# Minibinder substitutions against a fumarate and nitrate reduction regulator

The target was the fumarate and nitrate reduction regulatory protein from Bacteroidota.

Target sequence: MAFDHVENADCAHCAKRFTNVFCNAQYDIMEEVNTEKICSSYKKGELIFKEGSRPHGVYCVNYGKIKLSKMGDDGKEQIIRLVKAGDPLGYRALLSGDGYSSSAMAIEDSGVCFIPKELFLGILQKDSILSLEMMKLLSDD

Starting minibinder: PSAFDELLKVFEKYLKEKGKSEETIKKYLRWAEEYRDELGVRRDPETGKFSIKPQGIDNDDDEFDHFIYYLHLAIKEHNNQ

Every structure and binding outcome here was computed, not measured.

## The binder's strands and third helix

Given tryptophan in place of the binder's Phe64 in round 1, the model expected essentially unaltered binding. Both rings, on the third helix, rested against target His56, and tryptophan added a hydrogen bond to it. The binder's Gly56 backbone also bonded to target Ser53, but contacts with target Glu46, Leu47 and Thr35 were lost, perhaps cancelling the gains. The starting design remained the template for further substitutions.

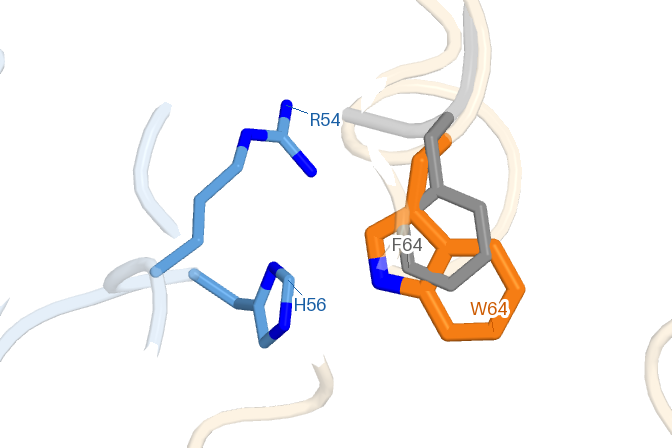
Tryptophan in place of Phe64 near target Arg54 and His56, with the old side chain gray, the new one orange and target residues blue. Only one of the repeated predictions is pictured each time, with dashes for its possible hydrogen bonds; a bond that most other predictions lack is treated as absent in the text.

With glutamate in place of Lys53 in round 2, the predicted interaction was disfavoured. This loop lysine had lain against target Ser40 and Tyr42, hydrogen-bonded to the target's Ser41 backbone and formed a salt bridge with its Glu46. The variant could not be placed reliably, plausibly because it set two negative charges together.

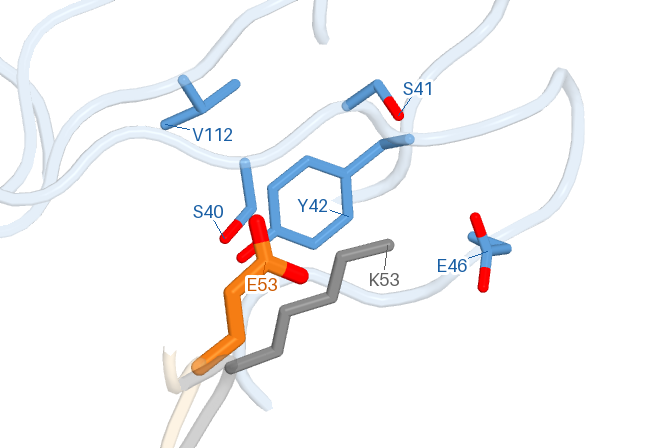
Glutamate in place of Lys53, overlaid on the earlier pose beside target Ser40, Tyr42 and Glu46.

Binding-wise, round 3's variant, with threonine in place of Asp44, was predicted to be impaired. The aspartate, on the first strand, had only grazed target His5, yet no dependable complex emerged without it. So faint a contact did not explain the loss.

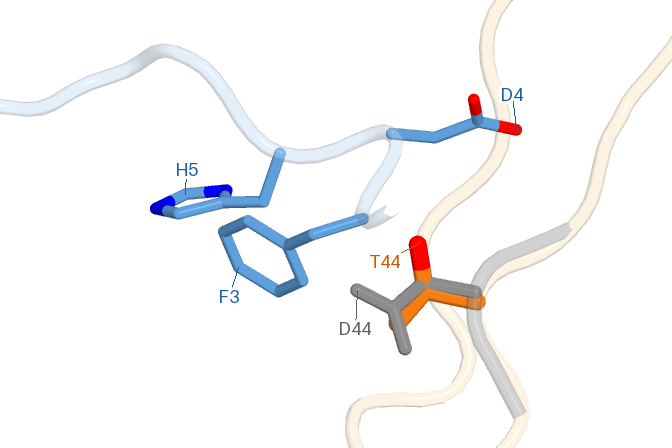
Threonine in place of Asp44, overlaid on the earlier pose near target Phe3, Asp4 and His5.

Round 4 modified the binder with glutamate in place of Ile68, and its computed affinity fell. Isoleucine had reached from the third helix to target His56 and Phe114. The variant's position was uncertain, but burying a charge against those rings was probably costly.

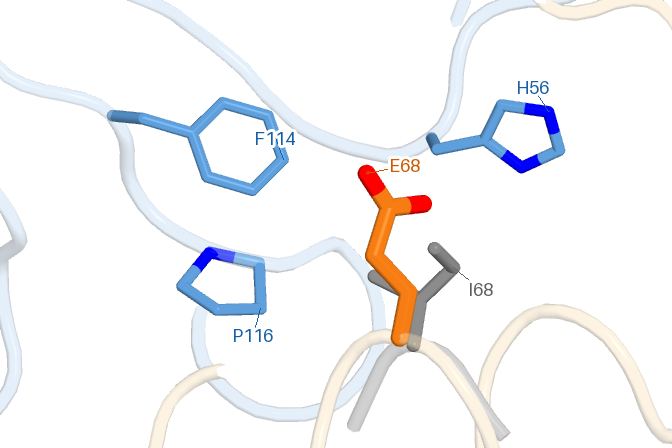
Glutamate in place of Ile68, with target His56, Phe114 and Pro116.

In round 5, predicted affinity with glutamine in place of Arg42 stood above the template's. The first-strand arginine had formed a salt bridge with target Glu46, whereas glutamine found no lasting partner. The binder's Lys76 also stopped resting against target Thr35. These losses did not account for the improvement. The variant became the template.

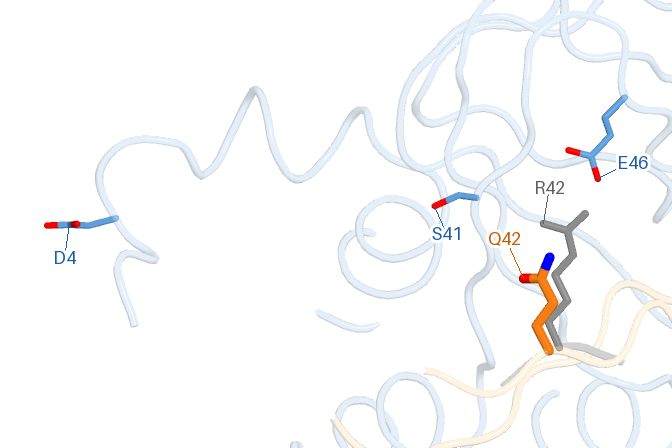
Glutamine in place of Arg42, with target Asp4, Ser41 and Glu46.

## The binder's loop and its flanks

Once phenylalanine was introduced in place of Gln55 in round 6, the modelled interaction strengthened. Glutamine had only brushed target Leu47 and Ile48, while the ring lay along the target loop formed by Leu47, Ile48, Phe49 and Lys50. The binder's Ile57 also settled against target His56. Covering this largely hydrophobic stretch apparently outweighed the polar links lost from binder Asn59 to target Arg54, and from binder Asp65 to target Arg54 and His56. Phe55 joined Gln42 in the template.

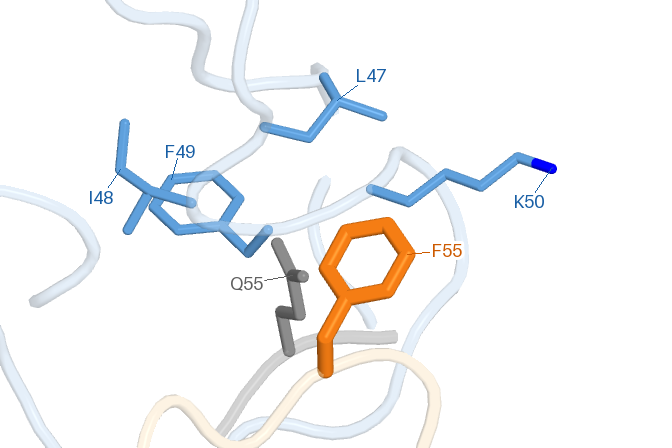
Phenylalanine in place of Gln55, with target Leu47, Ile48, Phe49 and Lys50.

Given threonine in place of Ser51 in round 7, expected binding was about the same. This second-strand position exchanged a hydrogen bond to target Ser40 for packing against target Ile38, which suited threonine's extra methyl group. The binder's Asn59 backbone regained its bond to target Arg54. The trade seemed even, and the template kept serine.

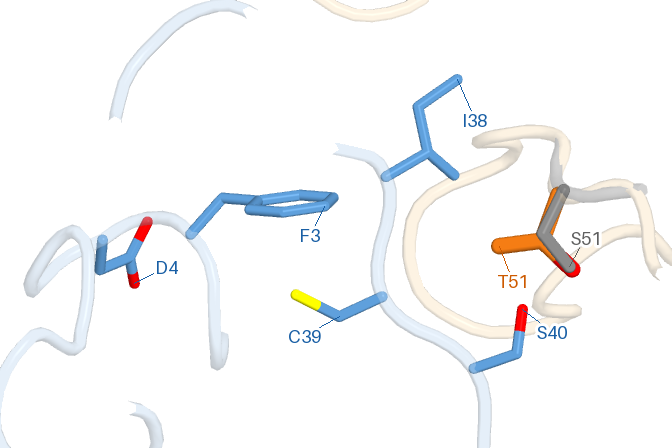
Threonine in place of Ser51, with target Phe3, Ile38 and Ser40.

Under round 8's substitution, histidine in place of Asp65, the interaction was predicted to be less favourable. The helical aspartate had formed a salt bridge with target Lys117; histidine leaned on target His56 and Phe114 instead. Binder Ile68 lost target Phe114, and binder Ser51 lost its bond to target Ser40. The ring probably sacrificed a useful charge pair while crowding existing packing.

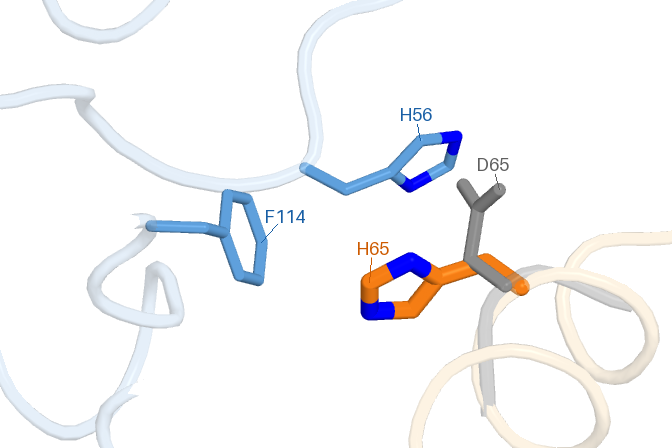
Histidine in place of Asp65 near target His56 and Phe114, with the old binder overlaid on the new pose.

Round 9 combined phenylalanine in place of both Gln42 and His72, tyrosine in place of Phe50 and glutamine in place of Asn59. In predicted binding, the variant was essentially unchanged. Binder position 42 still had no steady partner, position 50 still skimmed target Ile38, and Gln59 made a backbone bond to target Arg54. Phe72 gave up histidine's bond to the target's Glu36 backbone but spread beyond target Ile38 and Pro116 onto Glu36, Lys37 and Phe114. Despite the broader contact, the set brought no net benefit and was dropped.

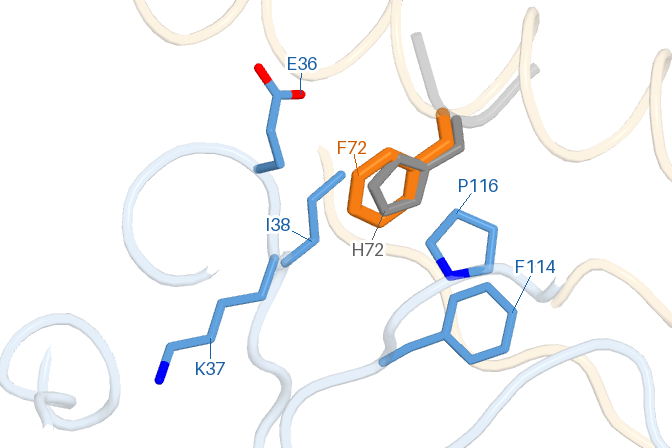
Phenylalanine in place of His72, with target Glu36, Lys37, Ile38, Phe114 and Pro116.

Round 10 put lysine in place of Arg43, aspartate in place of Asn59, tryptophan in place of Phe64 and arginine in place of Tyr69, and computed affinity fell sharply. No trustworthy arrangement emerged. In the template, Arg43 had lacked a steady partner, Asn59 had grazed target Arg54 and His56, and Phe64 had met target His56. Tyr69 had covered target Glu118 and Leu119, making loss of its ring a plausible cause, though not an isolated one. Trp64 alone had been tolerated in the starting design.

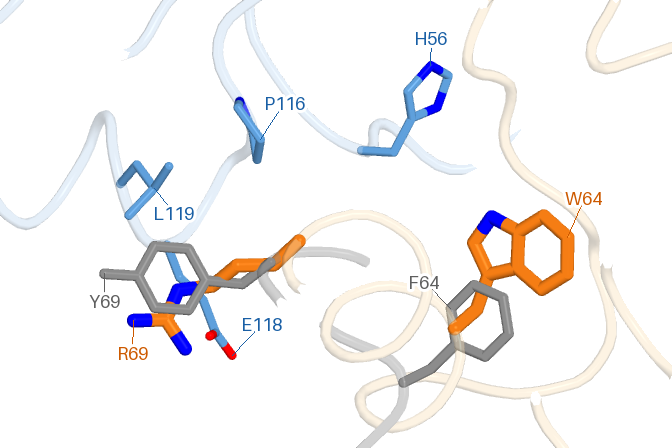
Arginine in place of Tyr69 and tryptophan in place of Phe64, with target His56, Pro116, Glu118 and Leu119.

In round 11, modelled affinity with tryptophan in place of Asp60 stood roughly level with the template's. The loop aspartate had hardly reached target Arg54, whereas tryptophan lay against it and target Gly99. Binder Asn59, Asp61 and Asp65 gained polar links to that arginine, while binder Ser51 lost its bond to target Ser40. The added contacts yielded no clear advantage, and Asp60 stayed.

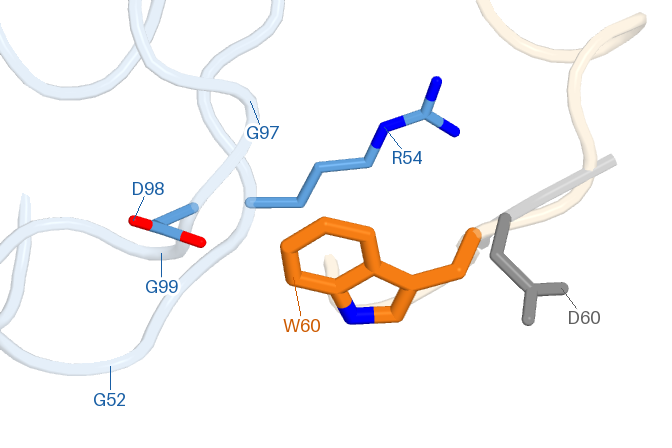
Tryptophan in place of Asp60, with target Arg54, Asp98 and Gly99.

## Along the target strand around Ile38 and Ser40

Once round 12 introduced arginine in place of both Gln42 and Asn80, glutamate in place of Ser51 and proline in place of Phe55, the predicted interaction weakened. Arg42 only brushed target Ser41, Arg80 found no stable partner, and Glu51 touched target Ser40 without serine's hydrogen bond. Pro55 abandoned the target's Leu47 to Lys50 stretch, and neighbouring contacts were reshuffled. Undoing both earlier gains was a likely cause, although individual effects could not be separated.

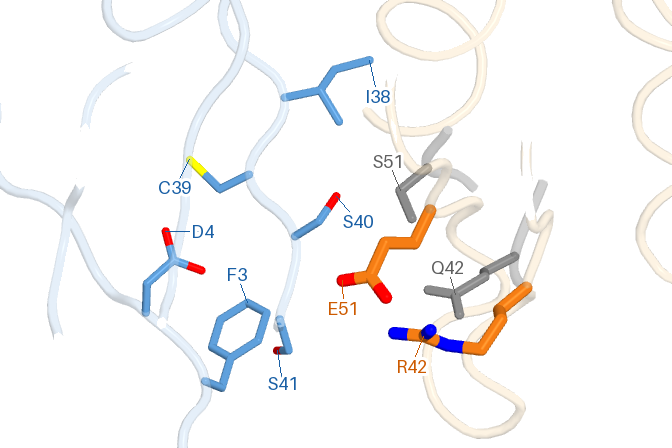
Glutamate in place of Ser51 and arginine in place of Gln42, with target Ile38, Ser40 and Ser41.

Given tyrosine in place of Arg43, glycine in place of Ser51, alanine in place of Gly56 and methionine in place of Phe64 in round 13, the model expected similar binding. Tyr43 grazed target Phe3, Gly51 lost the bond to target Ser40, and Ala56 stayed at the edge of target Ser53. Met64 preserved packing against target His56, now joined by binder Ile68. Neither the serine hydroxyl nor the aromatic ring seemed essential in this combination. The template was retained.

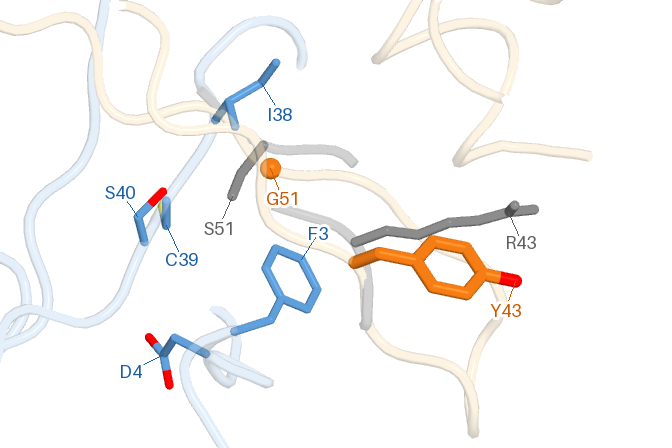
Glycine in place of Ser51 and tyrosine in place of Arg43, with target Phe3, Ile38 and Ser40.

With glutamate in place of Phe50, arginine in place of both Lys53 and Lys76, and glycine in place of Ile68 in round 14, the computed interaction was strongly disfavoured. The variant had no reliable placement. Phe50 had merely skimmed target Ile38, but Lys53 had engaged target Ser40 through Tyr42 and Glu46, Ile68 had covered target Phe114, and Lys76 had met target Thr35, Glu36 and Ile38. Glycine may have removed packing and loosened the helix, though any of the substitutions could have contributed.

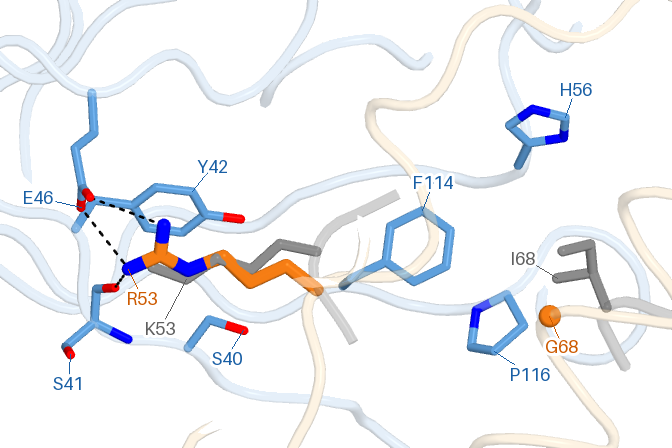
Arginine in place of Lys53 and glycine in place of Ile68, with target Tyr42, Glu46, His56 and Phe114.

Binding-wise, histidine in place of Gln42 in round 15 left the design impaired in the prediction. Neither side chain held a steady target contact. Binder Ser51 lost its bond to target Ser40, but that had happened without a net penalty in other rounds, so the decline remained unexplained.

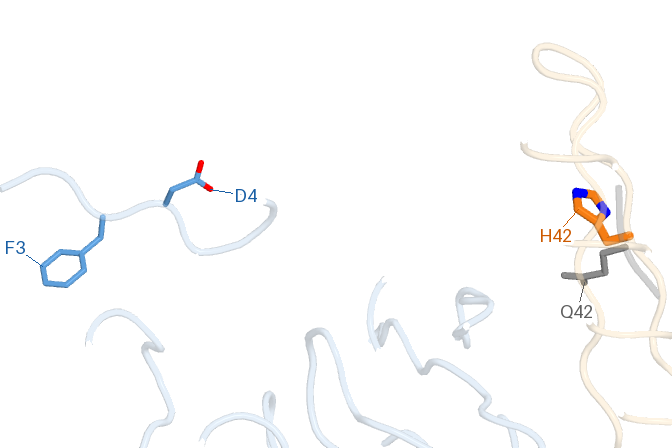
Histidine in place of Gln42, with target Phe3 and Asp4.

Round 16 modified the binder with threonine in place of Ser51, lysine in place of His66, alanine in place of His72 and glutamine in place of Lys76, and its predicted affinity rose. Thr51 traded the bond to target Ser40 for packing against target Phe3 and Ile38. Lys66 stayed against target Glu118 without histidine's hydrogen bond. Ala72 kept target Ile38 but released target Glu36 and Pro116, and Gln76 bonded to the target backbone at Lys37 instead of Thr35.

Binder Ile52 also gained target Ile38, while binder Asp65 bonded to target His56 and nestled against target Lys117. A closer fit around target Ile38 may have helped, but no single substitution could be credited, and Thr51 alone had been neutral. All four were kept.

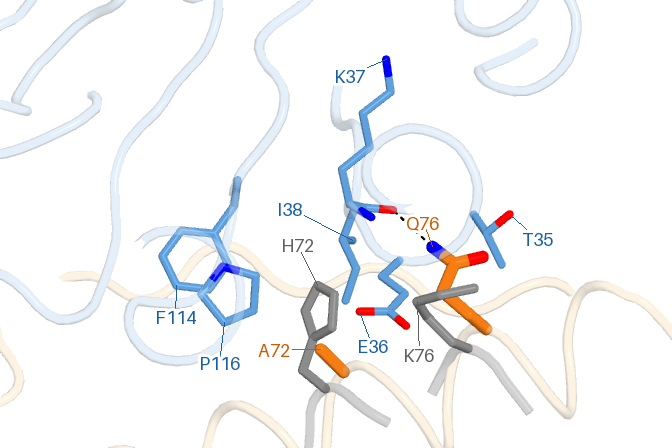
Glutamine in place of Lys76 and alanine in place of His72, with target Thr35, Glu36, Lys37, Ile38 and Pro116.

## The whole interface

The round 16 design was the best overall, with a confidently modelled interface and far better predicted binding than the start. It carried Gln42, Thr51, Phe55, Lys66, Ala72 and Gln76.

Final sequence: PSAFDELLKVFEKYLKEKGKSEETIKKYLRWAEEYRDELGVQRDPETGKFTIKPFGIDNDDDEFDKFIYYLALAIQEHNNQ

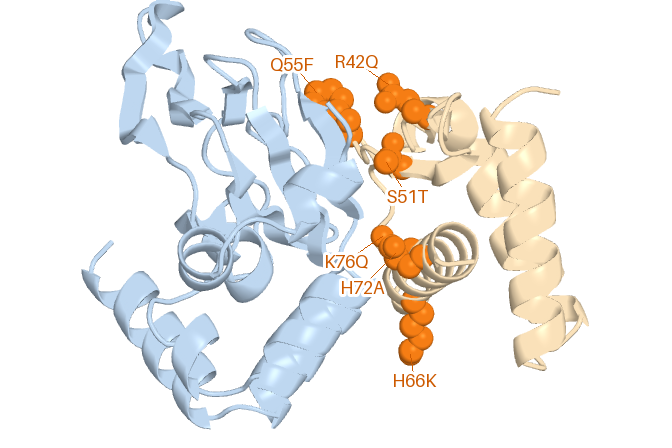
The final complex, with the target pale blue, the binder pale orange and side chains that differ from the start as orange spheres.

In the binder's loop, the predictions favoured phenylalanine at 55 against target Leu47 to Lys50, and lysine at 53 facing target Glu46. On the helix, they favoured an acid at 65 for target Lys117, a hydrophobic side chain at 68 for target Phe114 and, less certainly, tyrosine at 69 over target Glu118 and Leu119. Thr51, Ala72 and Gln76 around target Ile38 were favoured as a set with Lys66. Glutamine was preferred to arginine or histidine at binder position 42, for reasons the contacts did not reveal.

The predictions argued against glutamate at binder positions 53 or 68, histidine at 65 and threonine at 44. Larger rings at 60, 64 or, in combination, 72 added contacts without a clear gain in expected binding; added bulk paid off most clearly on the target's hydrophobic loop.